# Editing a minibinder against an acyl carrier protein

The most distinctive residue of this site is the serine in the target's Asp-Ser-Leu motif, where acyl carrier proteins typically carry their phosphopantetheine arm. The target was an acyl carrier protein from a Clostridiales bacterium, and the binder was a helical minibinder of 94 residues.

Target sequence: MLDKITKVIRDYKEDPDIVITKDTTFAELELDSLATVELVMNLEDELGITIELDQNIKTVGDLIKILEK

Starting binder: SNNNLSPKELAKLEIEVKRTIVKAIKVVKRLAQLLEEAIKGGDKRAVKSLKNILQSILGEMERLVEIIKEAGLPKVLEEQVEEIIETIKKIIAQ

This is the structural model for those sequences.
């Protein structure tokens, strides 16, 4: 899961060298709310799923928890 | 600071604003669909969370209007972002 999210983030930021961990915050990636929701939508398309959006999603780990439900 | 942009910097900013407008239209449409579903389903937690996300995006769009004005970008871009702002406000109010 982390590898797939890392690929989507790297494509979104157009930076293939970004290192992503579960503790990486969307704020550290300089993603505002619009960009973060768009990133989630791109991940939904990649995975063929619907992701429950929650205002408390702050880290990549938070997103992984939602995806593993 | 924005008033001191070179012609090249202004062109780049205009491209980024146009990209942001396209992203915002797509994102707001999807959030509106999710909010409608949450309301119909009686999912009060989801309704609150989606409205808070929309409120954050609303603030980001209001700042984008100020960027457009300060940089002297085409008025049509300002009008497009104002339309998005009005749409978000209507969605949140439901």

That serine, S33, lay in a helical part of the target along with hydrophobic L34, V37 and M41 and acidic E38 and E44. Nearby was a loop running from T50 to Q55. The binder faced this surface with its first two helices.

All structures and binding outcomes here were computed, and none was measured. Each design was made from the best one so far, called the working design, and compared with it.

## S56D/E62K

In the binder's second helix, S56 only grazed the target's S33, and E62 had no stable contact. The pair of edits gave a predicted gain and became the working design. D56 hydrogen-bonded to S33, K62 made no lasting contact, and the binder's K23 lost a hydrogen bond to the target's Y12. A carboxylate is a good acceptor for a serine hydroxyl, which may explain the gain, although neither edit was tested alone.

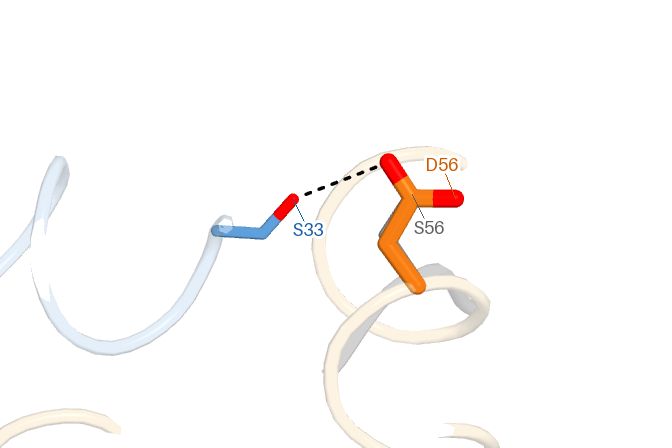
S56D beside the target's S33, with the old side chain in gray, the new one in orange and the target residue in blue. Dashes in these pictures mark polar contacts in a single prediction; some don't hold up in repeat predictions, and the text doesn't count them.

## I67T

I67, also in the second helix, had no regular partner on the target. Predicted affinity stayed about level, and the edit was not kept. Threonine made no contact either, so the interface was apparently indifferent to this swap.

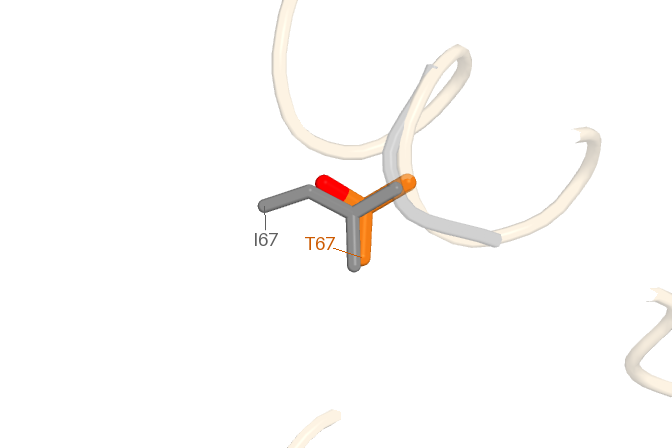
I67T, with no target residue close enough to draw.

## T20S/S49Y

The binder's T20, in the first helix, brushed the target's L34, while S49, in the second, hydrogen-bonded to the backbone of Q55. Predicted affinity fell, and the edits were dropped. S20 still brushed L34. Y49 kept the backbone bond and lay against target residues L53 to N56, but the binder's N52 and I53 lost their hold on Q55. The large ring may have displaced its neighbours, at a cost that new polar contacts elsewhere did not repay. A contribution from T20S could not be excluded.

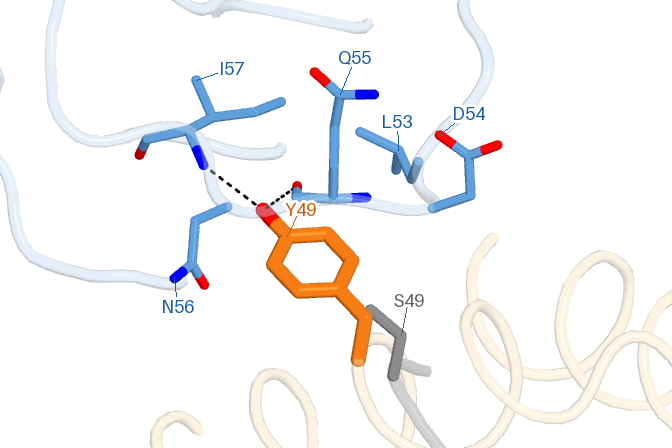
S49Y with the target's L53, D54, Q55, N56 and I57.

## R30I/D56N

R30, in the binder's first helix, rested against the target's M41, and D56 hydrogen-bonded to S33. The result was a large predicted loss, so the working design stood. The binder took a different pose, in which neither new residue held a contact. Losing arginine's reach, aspartate's charge or both may have unsettled the original placement.

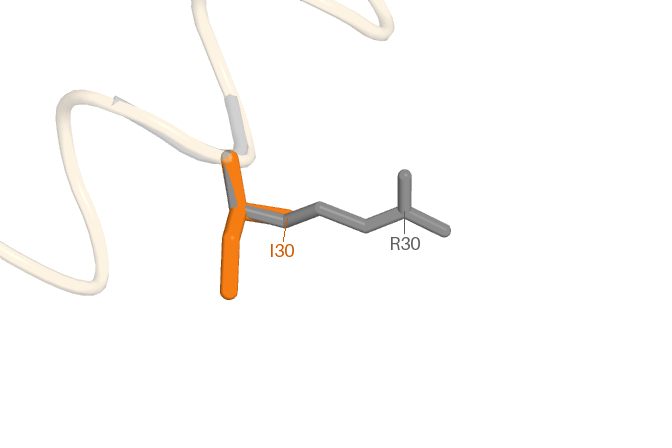
R30I, with the old binder laid onto the new pose and no target residue near enough to draw.

## K40Q

K40, at the end of the binder's first helix, had no persistent target contact. Removing its charge left predicted affinity essentially unchanged, and the edit was set aside. Q40 likewise stayed clear of the target.

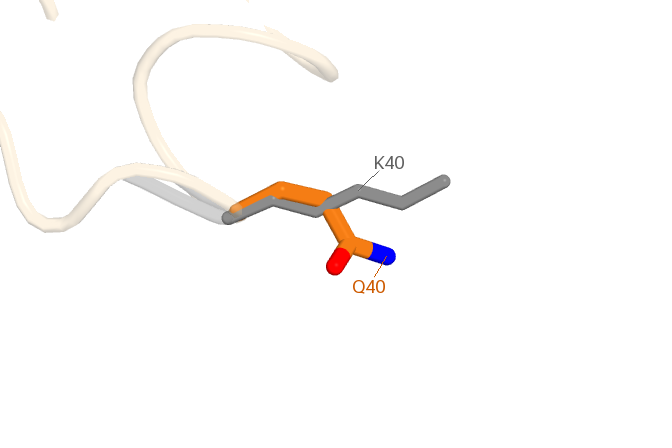
K40Q, with no target residue within drawing range.

## R30Y/L31W

These neighbours in the binder's first helix touched the target's hydrophobic patch, R30 at M41 and L31 at V37. Predicted affinity was far lower, and both edits were discarded. The pose changed, leaving neither aromatic residue in steady contact. Two rigid rings may have been too bulky for the space between the helices, though either could have been responsible.

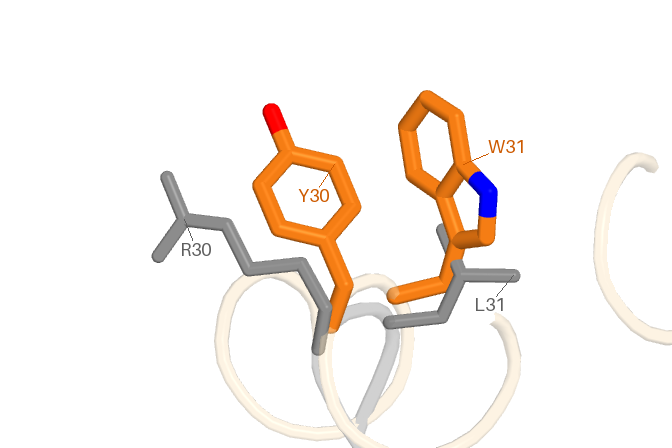
R30Y/L31W, with the old binder laid onto the new pose and no target residue close enough to show.

## K23R/N52Y

The binder's K23 lay against the target's E38 and formed a salt bridge with it, while N52 touched and hydrogen-bonded to Q55. There was no clear predicted gain or loss, and the working design remained. R23 preserved the salt bridge, suggesting that either positive side chain could serve. Y52 touched Q55 without a hydrogen bond, and the binder's S49 moved its own bond from the backbone of Q55 to the side chain, perhaps compensating.

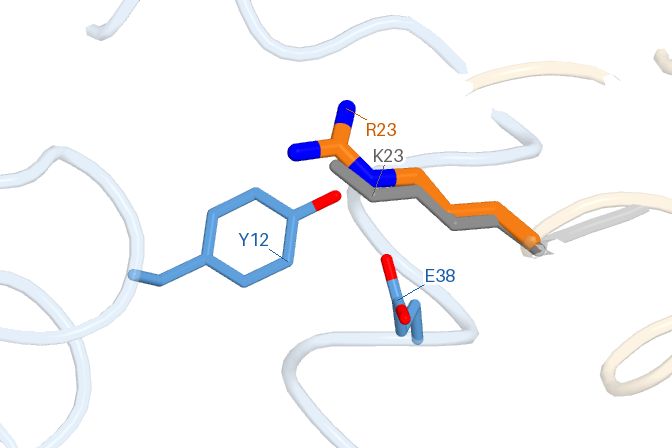
K23R with the target's Y12 and E38.

## V27T

V27, in the binder's first helix, nestled against the target's L34, V37 and E38. This single edit was predicted to diminish binding greatly and was not carried forward. T27 still touched L34 and V37, trading E38 for M41, and the binder's R30 gained a salt bridge to E44. Threonine has nearly valine's shape but replaces a methyl group with a hydroxyl. The likely cost was burying that polar group against a hydrophobic surface.

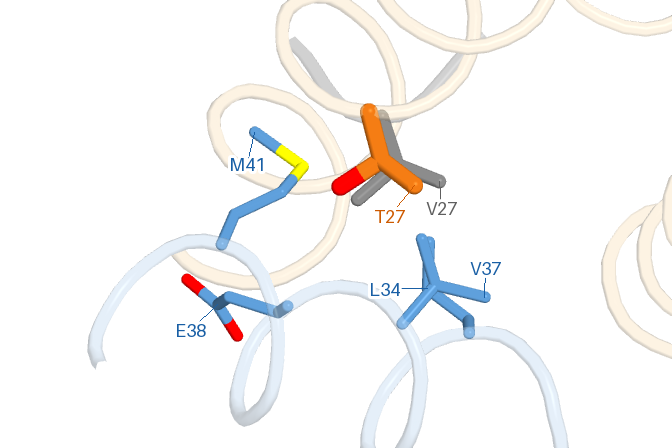
V27T among the target's L34, V37, E38 and M41.

## I53E/I57V

In the binder's second helix, I53 leaned on the target's Q55, and I57 on S33 and L34. Predicted affinity fell sharply, and the pair was rejected. The binder adopted another pose, with neither position in stable contact. Glutamate brought negative charge toward an already acidic target, and valine shortened a packing side chain, so either could plausibly have loosened this helix.

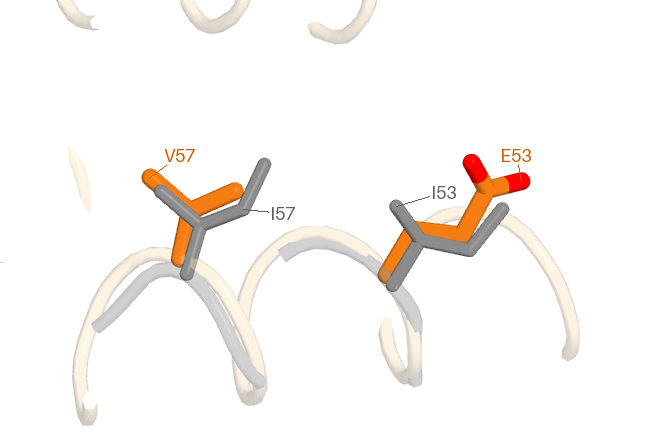
I53E/I57V, with the old binder laid onto the new pose and no target residue close enough to draw.

## L34D

The binder's own L34, in its first helix, made only glancing contact with the target's L53. Predicted affinity rose, and this became the working design. D34 hardly touched L53 either, and the binder's N52 lost its hydrogen bond to Q55. However, the binder's R30 now formed a salt bridge with E44, hydrogen-bonded to the backbone of I51 and lay against L53. Sitting one helical turn away, the aspartate may have helped to position that arginine.

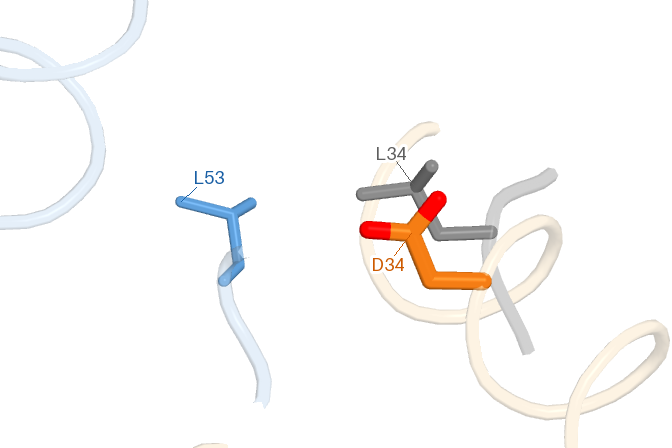
The binder's L34D edit beside the target's L53.

## E60R

E60, in the binder's second helix, touched the target's D32 and S33 and hydrogen-bonded to the backbone of S33 and L34, despite sharing D32's negative charge. Reversing the charge brought a predicted loss, and glutamate was retained. R60 made a salt bridge with D32 but gave up the other contacts. Backbone NH groups at the start of a helix welcome an acceptor such as carboxylate, and that interaction was probably worth more than the new charge pair.

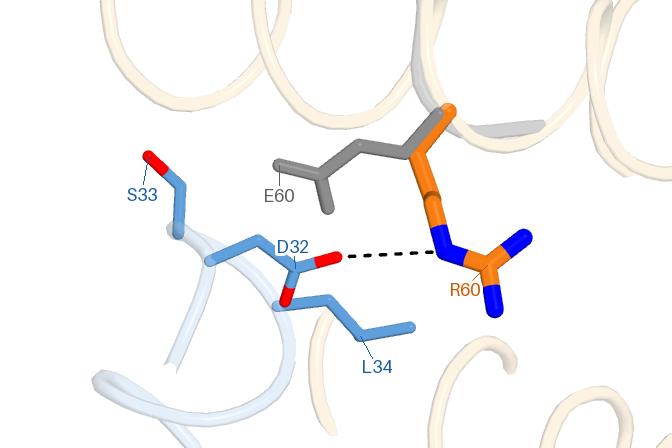
E60R with the target's D32, S33 and L34.

## S49H

By this point the binder's S49 touched the target's D54 and hydrogen-bonded to its backbone. Predicted affinity was about the same with histidine, so serine stayed. H49 lay against D54, Q55 and N56 and bonded to the backbone of Q55. As in the design containing tyrosine here, covering more of the loop brought no predicted advantage.

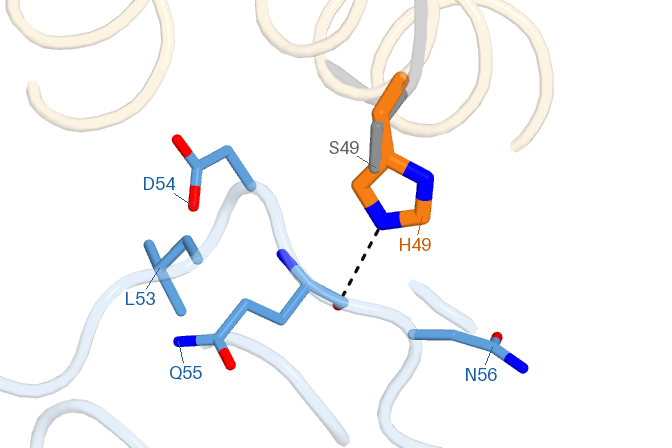
S49H with the target's L53, D54, Q55 and N56.

## K8G/K89E

Neither K8, in the binder's first helix, nor K89, in its third, had a steady target contact. Predicted affinity was higher, and both edits entered the working design. The new residues made no contacts either. Elsewhere, the binder's S49 shifted from D54 to Q55, N52 regained its hydrogen bond to Q55, and D43 came near the like-charged E52. These contacts did not clearly explain the gain.

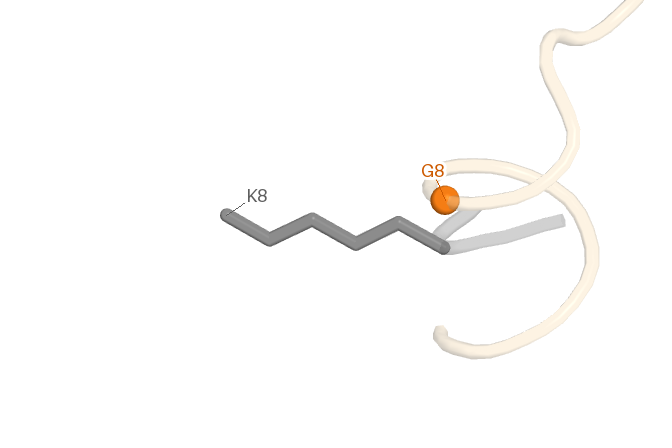
K8G, with no target residue near enough to show.

## V27F

The binder's V27 still sat against the target's L34, V37 and E38. Phenylalanine caused a large predicted loss and was not adopted. No reliable pose emerged, so its contacts could not be described. The ring was probably too large for the space. Together with V27T, this suggested that the position needed both small size and nonpolar character.

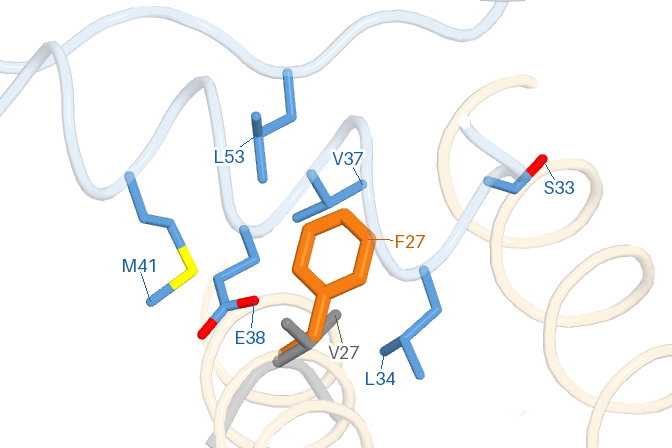
V27F laid onto the earlier design's pose, with the target's S33, L34, V37, E38, M41 and L53.

## A46K

A46, in the binder's second helix, had no consistent target contact. Predicted affinity barely moved, and the working design was left alone. K46 reached the target's E52 without forming a salt bridge, the binder's D43 no longer sat near E52, and K23 regained its bond to Y12. These seemingly helpful changes evidently added little.

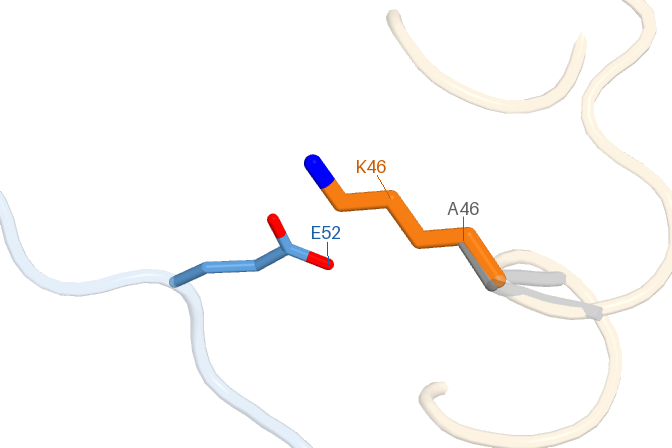
A46K beside the target's E52.

## I57W/E60L

The binder's I57 rested on the target's S33 and L34, and E60 bonded to their backbone while touching D32. The edits were predicted to diminish binding severely and were discarded. In the altered pose, neither new residue kept a contact. Leucine cannot accept hydrogen bonds through its side chain, consistent with the E60R lesson, and tryptophan may also have crowded the site.

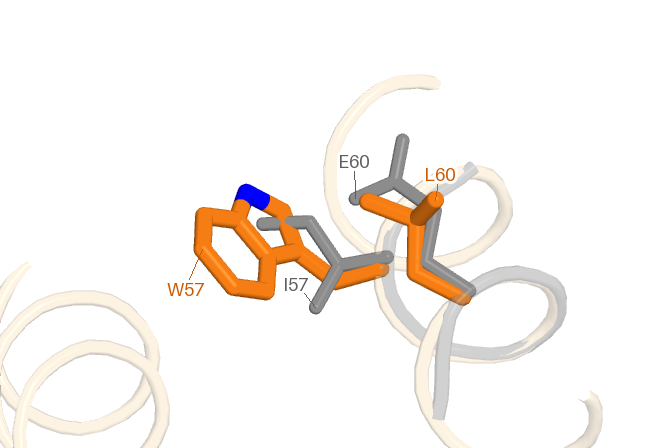
I57W/E60L, with the old binder laid onto the new pose and no target residue within drawing range.

## R30H/I57L

The binder's R30 touched the target's M41 and L53, paired with E44 and bonded to the backbone of I51, while I57 touched S33 and L34. Predicted affinity fell steeply, and neither edit was kept. L57 preserved isoleucine's contacts, but H30 retained only M41, and some packing shifted elsewhere. Histidine, shorter and mostly uncharged, probably could not replace arginine's polar links, although I57L may have shared the blame.

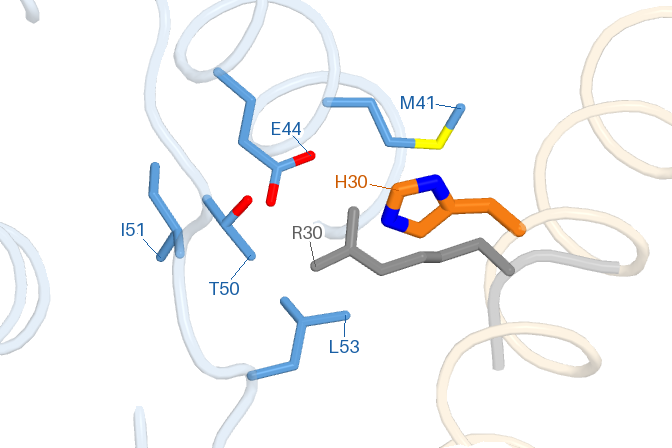
R30H with the target's M41, E44, T50, I51 and L53.

## The final design

The best design overall carried K8G/L34D/S56D/E62K/K89E. Its predicted affinity was far higher than that of the start, and its interface was modelled with confidence.

Final binder: SNNNLSPGELAKLEIEVKRTIVKAIKVVKRLAQDLEEAIKGGDKRAVKSLKNILQDILGEMKRLVEIIKEAGLPKVLEEQVEEIIETIEKIIAQ

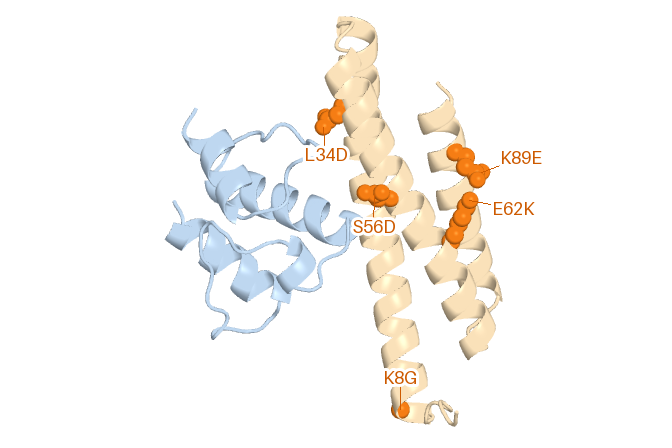
The final complex, with the target in pale blue, the binder in pale orange and the side chains that differ from the start as orange spheres.

## What this target wants from a binder

The predictions favored a small hydrophobic center, with the binder's V27 against the target's L34 and V37 and with A24 and I57 also touching L34. Around it they favored positive side chains facing the target's acids: K23 and K26 at E38, R45 at E52 and D54, and R30 reaching across M41 to E44. Every design that replaced R30 or I57 showed a large predicted loss, though each also carried a second edit.

Near the target's S33, the predictions favored acceptors on the binder, with E60 meeting the backbone and D56 the hydroxyl. Aspartate was also preferred to leucine at binder position 34, possibly as support for R30. The binder's S49, N52 and I53 held the target's Q55, and larger rings at 49 or 52 offered no predicted benefit.

The changes to avoid, according to these predictions, were a polar or bulky residue at binder position 27, shorter or aromatic replacements for R30, and giving up E60's backbone hydrogen bonds, even for a salt bridge.